# Minibinder design against rubredoxin

The target is rubredoxin from Actinomycetota, possibly a single domain of the protein.

Target sequence: MKLKHICEVCGREDILTPKEAFDAGWDYPPEMGTFGIVSQRTCPNCPINKTVWWKIAVEHKSPSTLPDEDKAVIERILHEPESILVDE

Starting binder sequence: GRISREEFLRLLREAFRPYGEEPFRRFMADEGVVEAFYDQVNQMPDREEMEERLRYLVRKFLRQ

Folding the sequences together gives this model.
């Protein structure tokens, strides 16, 4: 099944299956958002240390203090796969 | 399911093996990153998912 992979750092979008995304170098962990887990969503060219996950897990920032852009990333992740479905 | 820190380190060393000892030592020097990886892996439902998650994390770490 193809999903719209959206890089949280640079905004790059690719419509890929999870296997295609992994092979291309995306870090887009399958199903973690479905489990209620915030984790990184990055294209092959972007680092994990600019992700919302890094801010929470490594920098120990509270999700409630994050800017609206970061909160929107969290919402998108936590509503996967519905938030990233492709119309086809 | 949770794994001990000792077991996590064993899995981590295995995940780094194709890339050599130097990247592993560099990763281990950053205690905050090690802890964050450990916590994310322990959120996975079973051992197979933990190992897969770790392969993603290691690959991405090496790209930065």
């Amino acid at each position: 099944m193809k999903l719209k992979h959206i890089c949280e750092v640079c905004g790059r979008e690719d419509i890929l299956t999870p296997k295609e995304a992994f092979d291309a170098g995306w870090d887009y962990p399958p199903e973690m958002g479905t489990f209620g887990i915030v984790s990184q969503r990055t294209c092959p060219n972007c680092p994990i240390n600019k992700t919302v996950w890094w801010k929470i897990a490594v920098e120990h920032k509270s999700p409630s203090t994050l800017p609206d852009e970061d909160k929107a990333v969290i919402e998108r992740i936590l509503h996967e796969p519905e938030s990233i479905l492709v119309d086809e | 399911g949770r794994i001990s820190r000792e077991e996590f380190l064993r899995l981590l060393r295995e995940a780094f093996r194709p890339y050599g000892e130097e990247p592993f030592r560099r990763f281990m020097a950053d205690e905050g990153v090690v802890e964050a990886f450990y916590d994310q892996v322990n959120q996975m439902p079973d051992r197979e998912e933990m190992e897969e998650r770790l392969r993603y994390l290691v690959r991405k770490f090496l790209r930065q």

All structures and outcomes here are a model's predictions about the interface, and none is a laboratory measurement.

## Q40E and K60G

This mutant scores about level with the parent sequence (the best binder so far), which stays. Binder K60 hydrogen-bonds to target T42 and the backbone of C43 and C46, whereas glycine only grazes target I48. E40 trades a hydrogen bond with target Q40 for one with target W53. New bonds from binder R63 and Q64 may compensate.

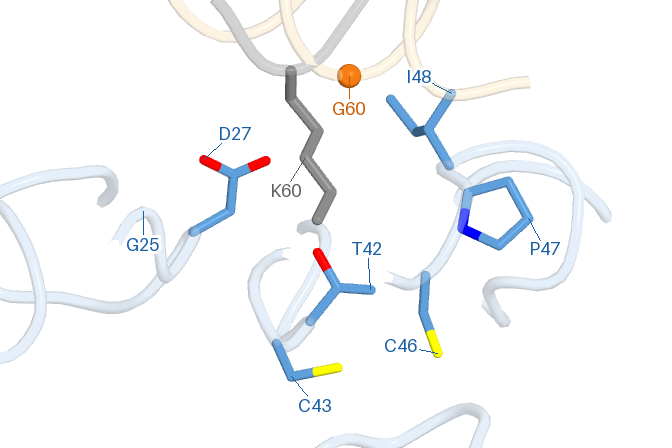
K60G near target T42, C43, C46 and I48, with the old side chain gray, the new one orange and target residues blue. Here and below, any dashes link polar atoms that lie close in one sampled model; the description keeps to bonds found in a majority of the models.

## F37V and R53L

The pair scores far below the parent sequence and is dropped. In the parent, F37 rests against target I48 and W53, while R53 forms a salt bridge with target D27 and touches M32. Less bulk or the missing charge could be responsible, but the mutant has no reliable pose to inspect.

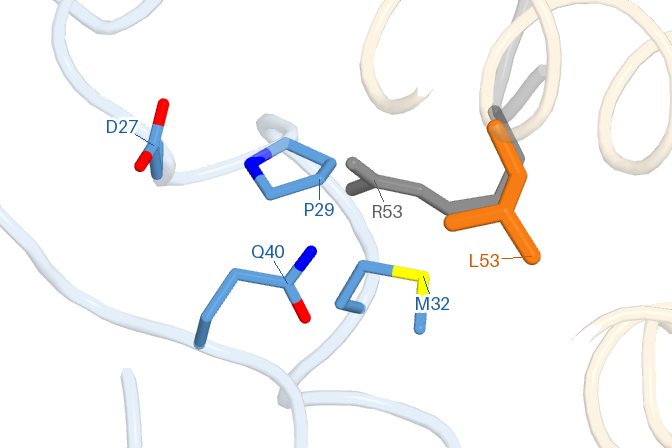
R53L beside target D27, P29, M32 and Q40.

## F37N and Q64L

This mutant underperforms badly in silico and is discarded. Asparagine puts a small polar group where phenylalanine meets hydrophobic target I48 and W53, and leucine replaces a glutamine lying against target P47. Losing F37 is a plausible cause, though the pose is uncertain and neither replacement is isolated.

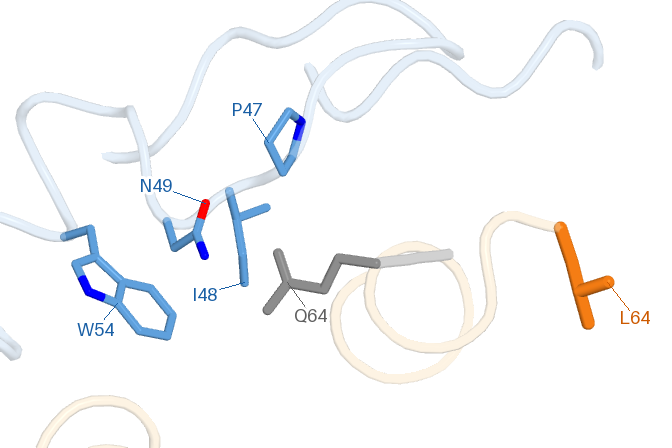
Q64L overlaid on the parent's pose, near target P47, I48, N49 and W54.

## Y56Q

With Y56Q the modelled interaction gets weaker, so tyrosine stays. Its ring lies against target D27 in the parent. The model cannot place the mutant with confidence, so the contacts offer no firm explanation.

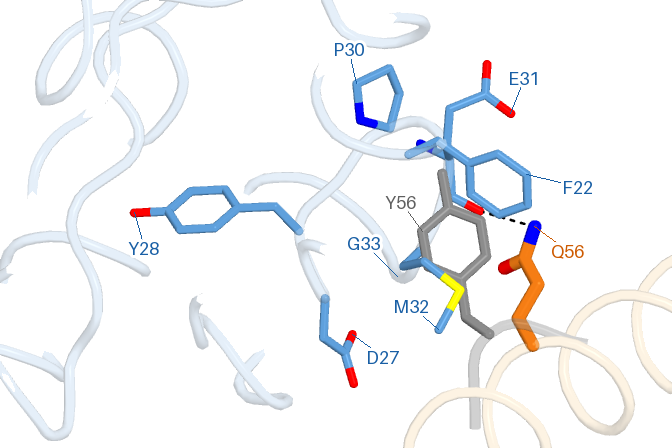
Y56Q near target F22, D27 and M32.

## G32N

G32N outperforms the parent sequence in silico and takes its place. Glycine, in binder helix 3, makes no consistent contact with the target. Asparagine reaches target V58 and hydrogen-bonds to target H60, which probably helps by extending the interface.

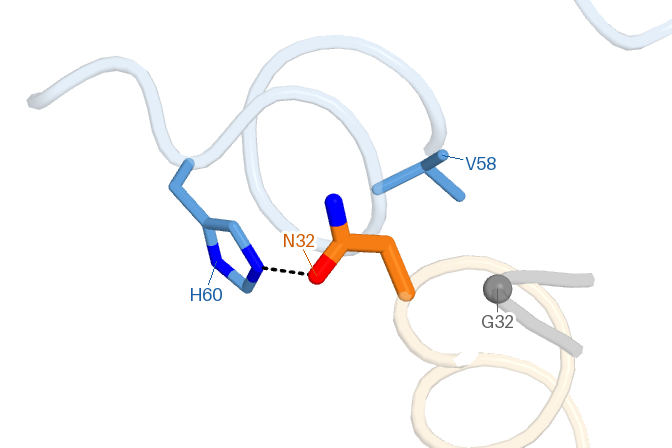
G32N beside target V58 and H60.

## Q40E and K60G with N32 present

On this background the pair is inferior by the score and is not kept. G60 gives up lysine's hydrogen bonds to target T42 and C46, and E40 only brushes target S39 and W53. Unlike before, E40 forms no substitute hydrogen bond, which may explain the different result.

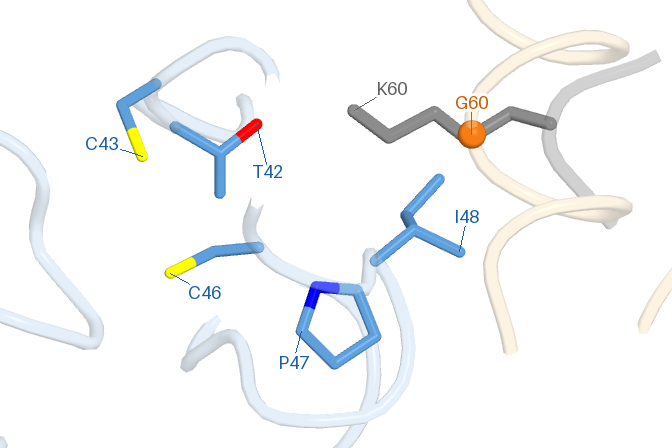
K60G near target T42, C43, C46, P47 and I48.

## Q40E and E52R

Together these replacements are predicted to destabilize the complex, and the parent sequence stands. E40 loses glutamine's hydrogen bond to target Q40 and most of its contact with target W53. Neither residue at binder position 52 steadily engages the target, so suspicion falls on E40.

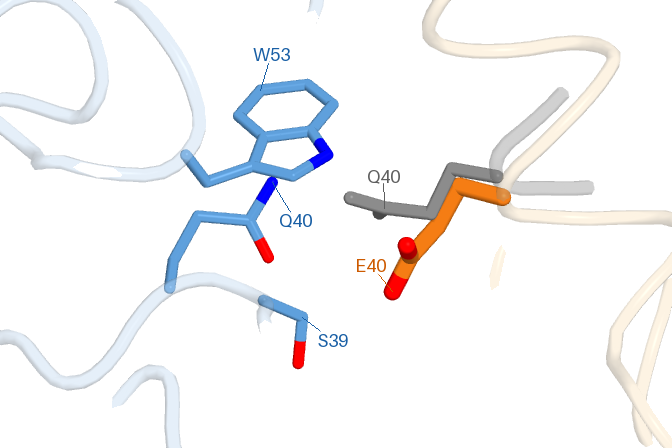
Q40E beside target S39, Q40 and W53.

## Y56Q and Q64L

This mutant scores far above the parent sequence and succeeds it. At the binder's C terminus, a hydrogen bond to the backbone of target I48 gives way to leucine packing against target N49 and W54. Q56 keeps tyrosine's contact with target M32 but not D27, and binder K60 loses its hydrogen bonds.

Covering the tryptophan with a nonpolar side chain is a plausible source of the gain. Both replacements appear in earlier rejected mutants, however, so context seems to matter.

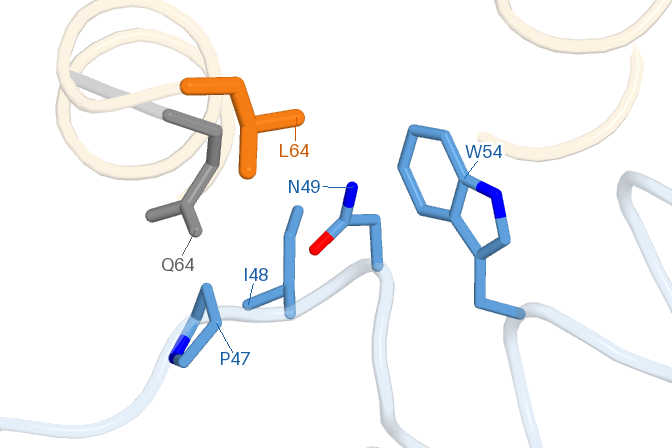
Q64L near target P47, I48, N49 and W54.

## K60G and L64Q

The modelled interaction becomes much weaker, and both replacements are rejected. Q64 hydrogen-bonds to target N49 but no longer covers W54, while G60 loses most of lysine's contact with target I48. The added bond apparently cannot make up for the lost packing.

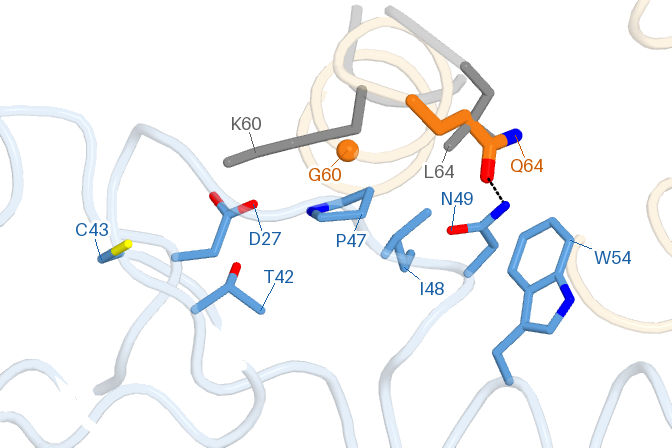
L64Q and K60G near target I48, N49 and W54.

## L12A, E52R and L62A

Superior by the score, this mutant becomes the parent sequence. E52, in binder helix 4, only skims target F22, whereas R52 forms a salt bridge with target E31. Binder K60 also bonds to target T42 and C43 again, and L57 meets target W53. Positions 12 and 62 have no steady target contact before or after. The charge pairing is the most direct explanation, though the alanines could act indirectly.

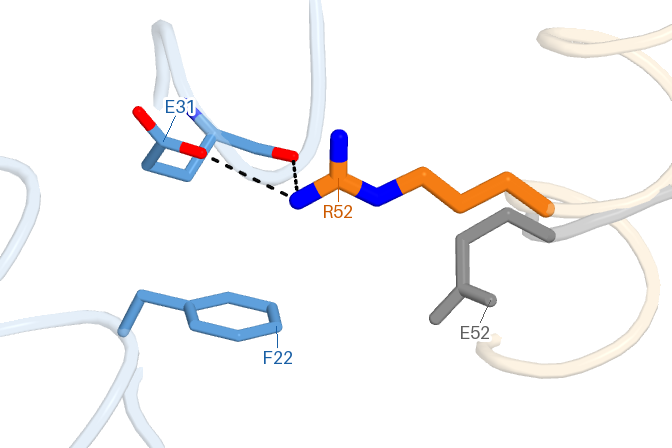
E52R beside target F22 and E31.

## Q40E, R52L and L64Q

This combination underperforms by a wide margin in silico and is set aside. L52 exchanges the salt bridge for contact with target F22 and P30. Q64 bonds to the backbone of target I48 and N49 but leaves W54, and E40 shifts its hydrogen bond from target Q40 to S39. Any of these changes could contribute.

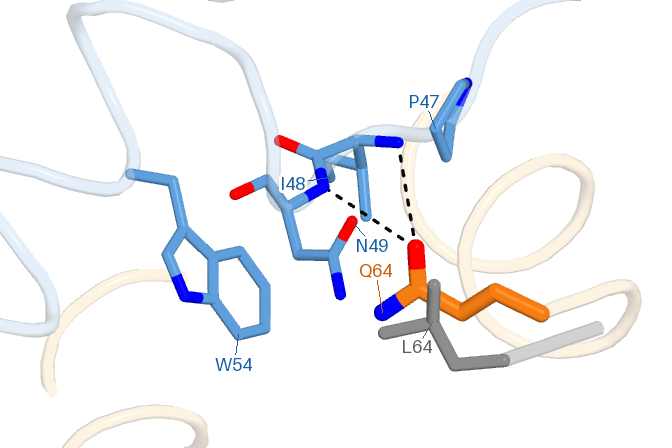
L64Q near target P47, I48, N49 and W54.

## N32I, Q40S and L64D

The mutant falls far below the parent sequence in score and is not carried forward. I32 still touches target V58 but cannot hydrogen-bond to H60, and the short S40 keeps target W53 but loses the bond to target Q40. D64 moves from target N49 and W54 to P47 and the I48 backbone. Again a polar residue at 64 accompanies a large drop, though other losses coincide.

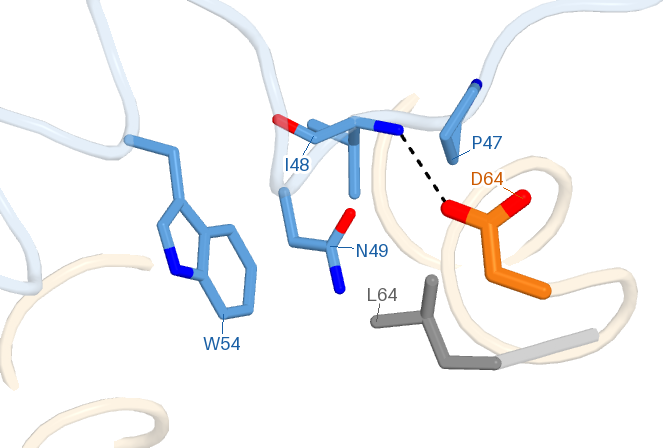
L64D near target P47, I48, N49 and W54.

## Q40L and R53H

These replacements are predicted to stabilize the complex, and both join the parent sequence. L40 gives up the hydrogen bond to target Q40 and lies against target S39 and W53, a setting that plausibly suits a nonpolar side chain. H53 rests on target M32, where arginine bonds to the backbone. Binder Q43 also gains contact with target I37, and Q56 a hydrogen bond to target D27.

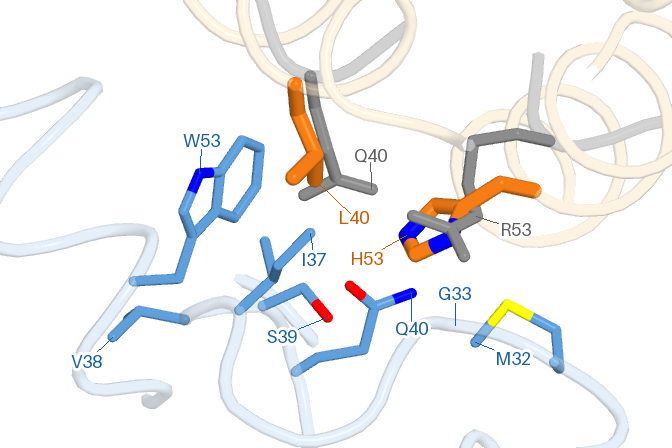
R53H and Q40L near target M32, S39, Q40 and W53.

## L40A

L40A makes the modelled interaction much weaker, so leucine is retained. Alanine still touches target W53 but no longer reaches S39, and binder Q43 loses target I37. This single replacement suggests that position 40 needs enough bulk to fill the site, and that being nonpolar is not sufficient.

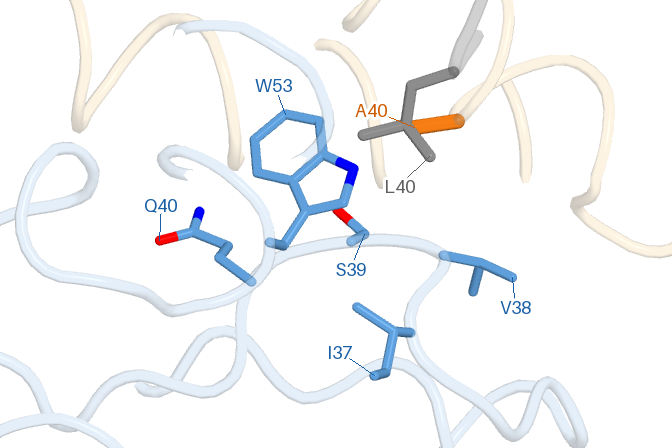
L40A beside target I37, S39 and W53.

## P45H and K60W

This mutant is far inferior by the score and is discarded. In a binder loop, H45 gains packing and a hydrogen bond with target T34, which proline hardly reaches. W60 lies against target P47 and I48 but loses lysine's hydrogen bonds to T42, C43 and C46. That loss may outweigh the gains, and removing proline could also loosen the loop.

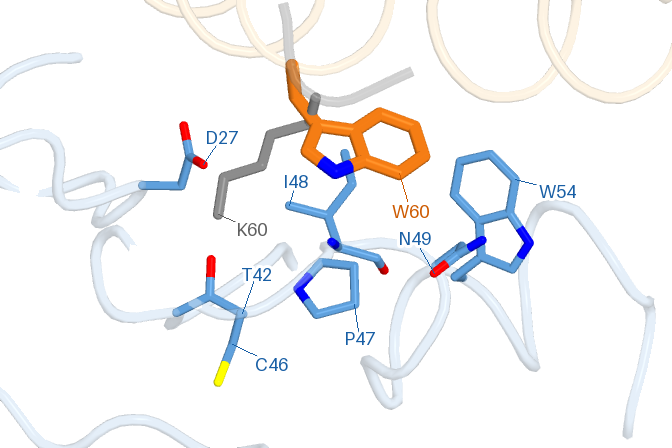
K60W near target T42, C46, P47 and I48.

## E49D and F61L

The pair is predicted to destabilize the complex greatly, leaving the parent sequence unchanged. E49 only grazes target P30 and G33, while D49 sits close to target E31, where like charges would repel. L61 still contacts target W54, though without an aromatic ring, and binder N32 loses target V58. These effects cannot be separated.

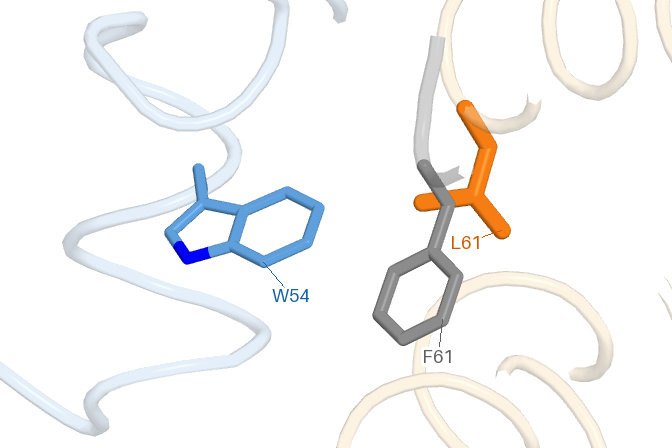
F61L beside target W54.

## L57E

L57E scores far below the parent sequence and is rejected. Leucine packs against target W53. Glutamate instead hydrogen-bonds to target Q40 and brings a negative charge near target D27, while binder R59 loses its salt bridge to D27 and its bond to target G25. Repulsion and lost hydrophobic contact probably both count.

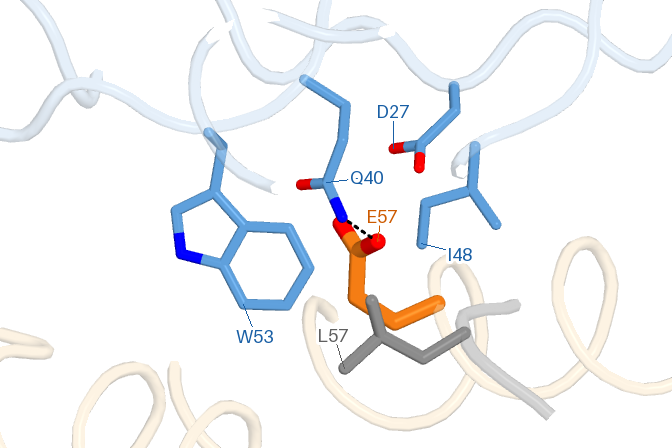
L57E near target D27, Q40, I48 and W53.

## E49P and K60R

The score is essentially unchanged, and the parent sequence is kept. R60 preserves lysine's contacts and adds a salt bridge to target D27 and a bond to the target G25 backbone, which binder R59 loses. P49 has no steady target contact, and glutamate has little to lose there. Arginine appears to be a workable substitute at 60.

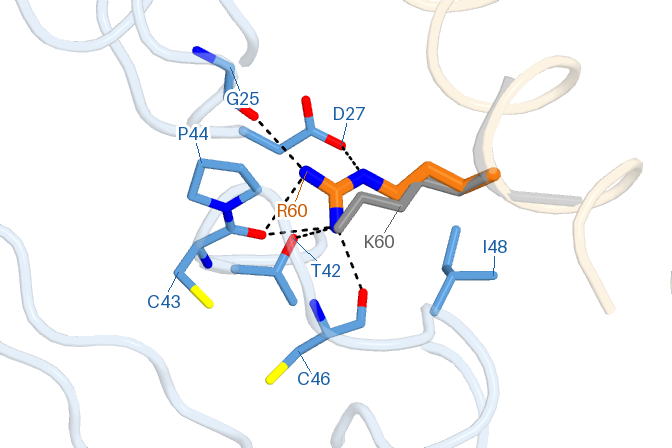
K60R near target G25, D27, T42, C43 and C46.

## Resulting design

The best design comes from the Q40L and R53H mutant and also carries L12A, G32N, E52R, Y56Q, L62A and Q64L. It scores far above the starting binder, with a confidently predicted interface.

Final binder sequence: GRISREEFLRLAREAFRPYGEEPFRRFMADENVVEAFYDLVNQMPDREEMERHLRQLVRKFARL

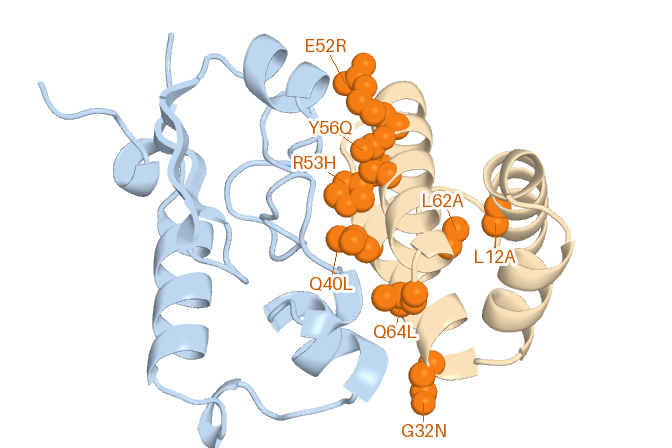
The final complex, with the target pale blue, the binder pale orange and side chains that differ from the start as orange spheres.

## What the predictions favor

The predictions favor nonpolar cover for target W53 and W54. Binder A36, F37, L40 and L57 surround W53, while V33 and F61 meet W54. Single replacements argue against shrinking L40 or putting an acid at 57. Leucine is also favored at 64, where it contacts target N49 in the final model and W54 as well in earlier ones, although this evidence comes from combined replacements.

Around that core, the model prefers polar side chains with matching partners. Binder N32 reaches target V58 and H60. Lysine or arginine at 60 bonds to target T42 and the C43 and C46 backbone. Binder R59 and Q56 engage target D27, R52 bonds to target E31 (through its backbone in the final model), and H53 rests on target M32.

Avoid negative charge close to target D27 and probably E31. Smaller residues at 37, polar residues at 64, and glycine or tryptophan at 60 also look unpromising, though each is tested only alongside other replacements.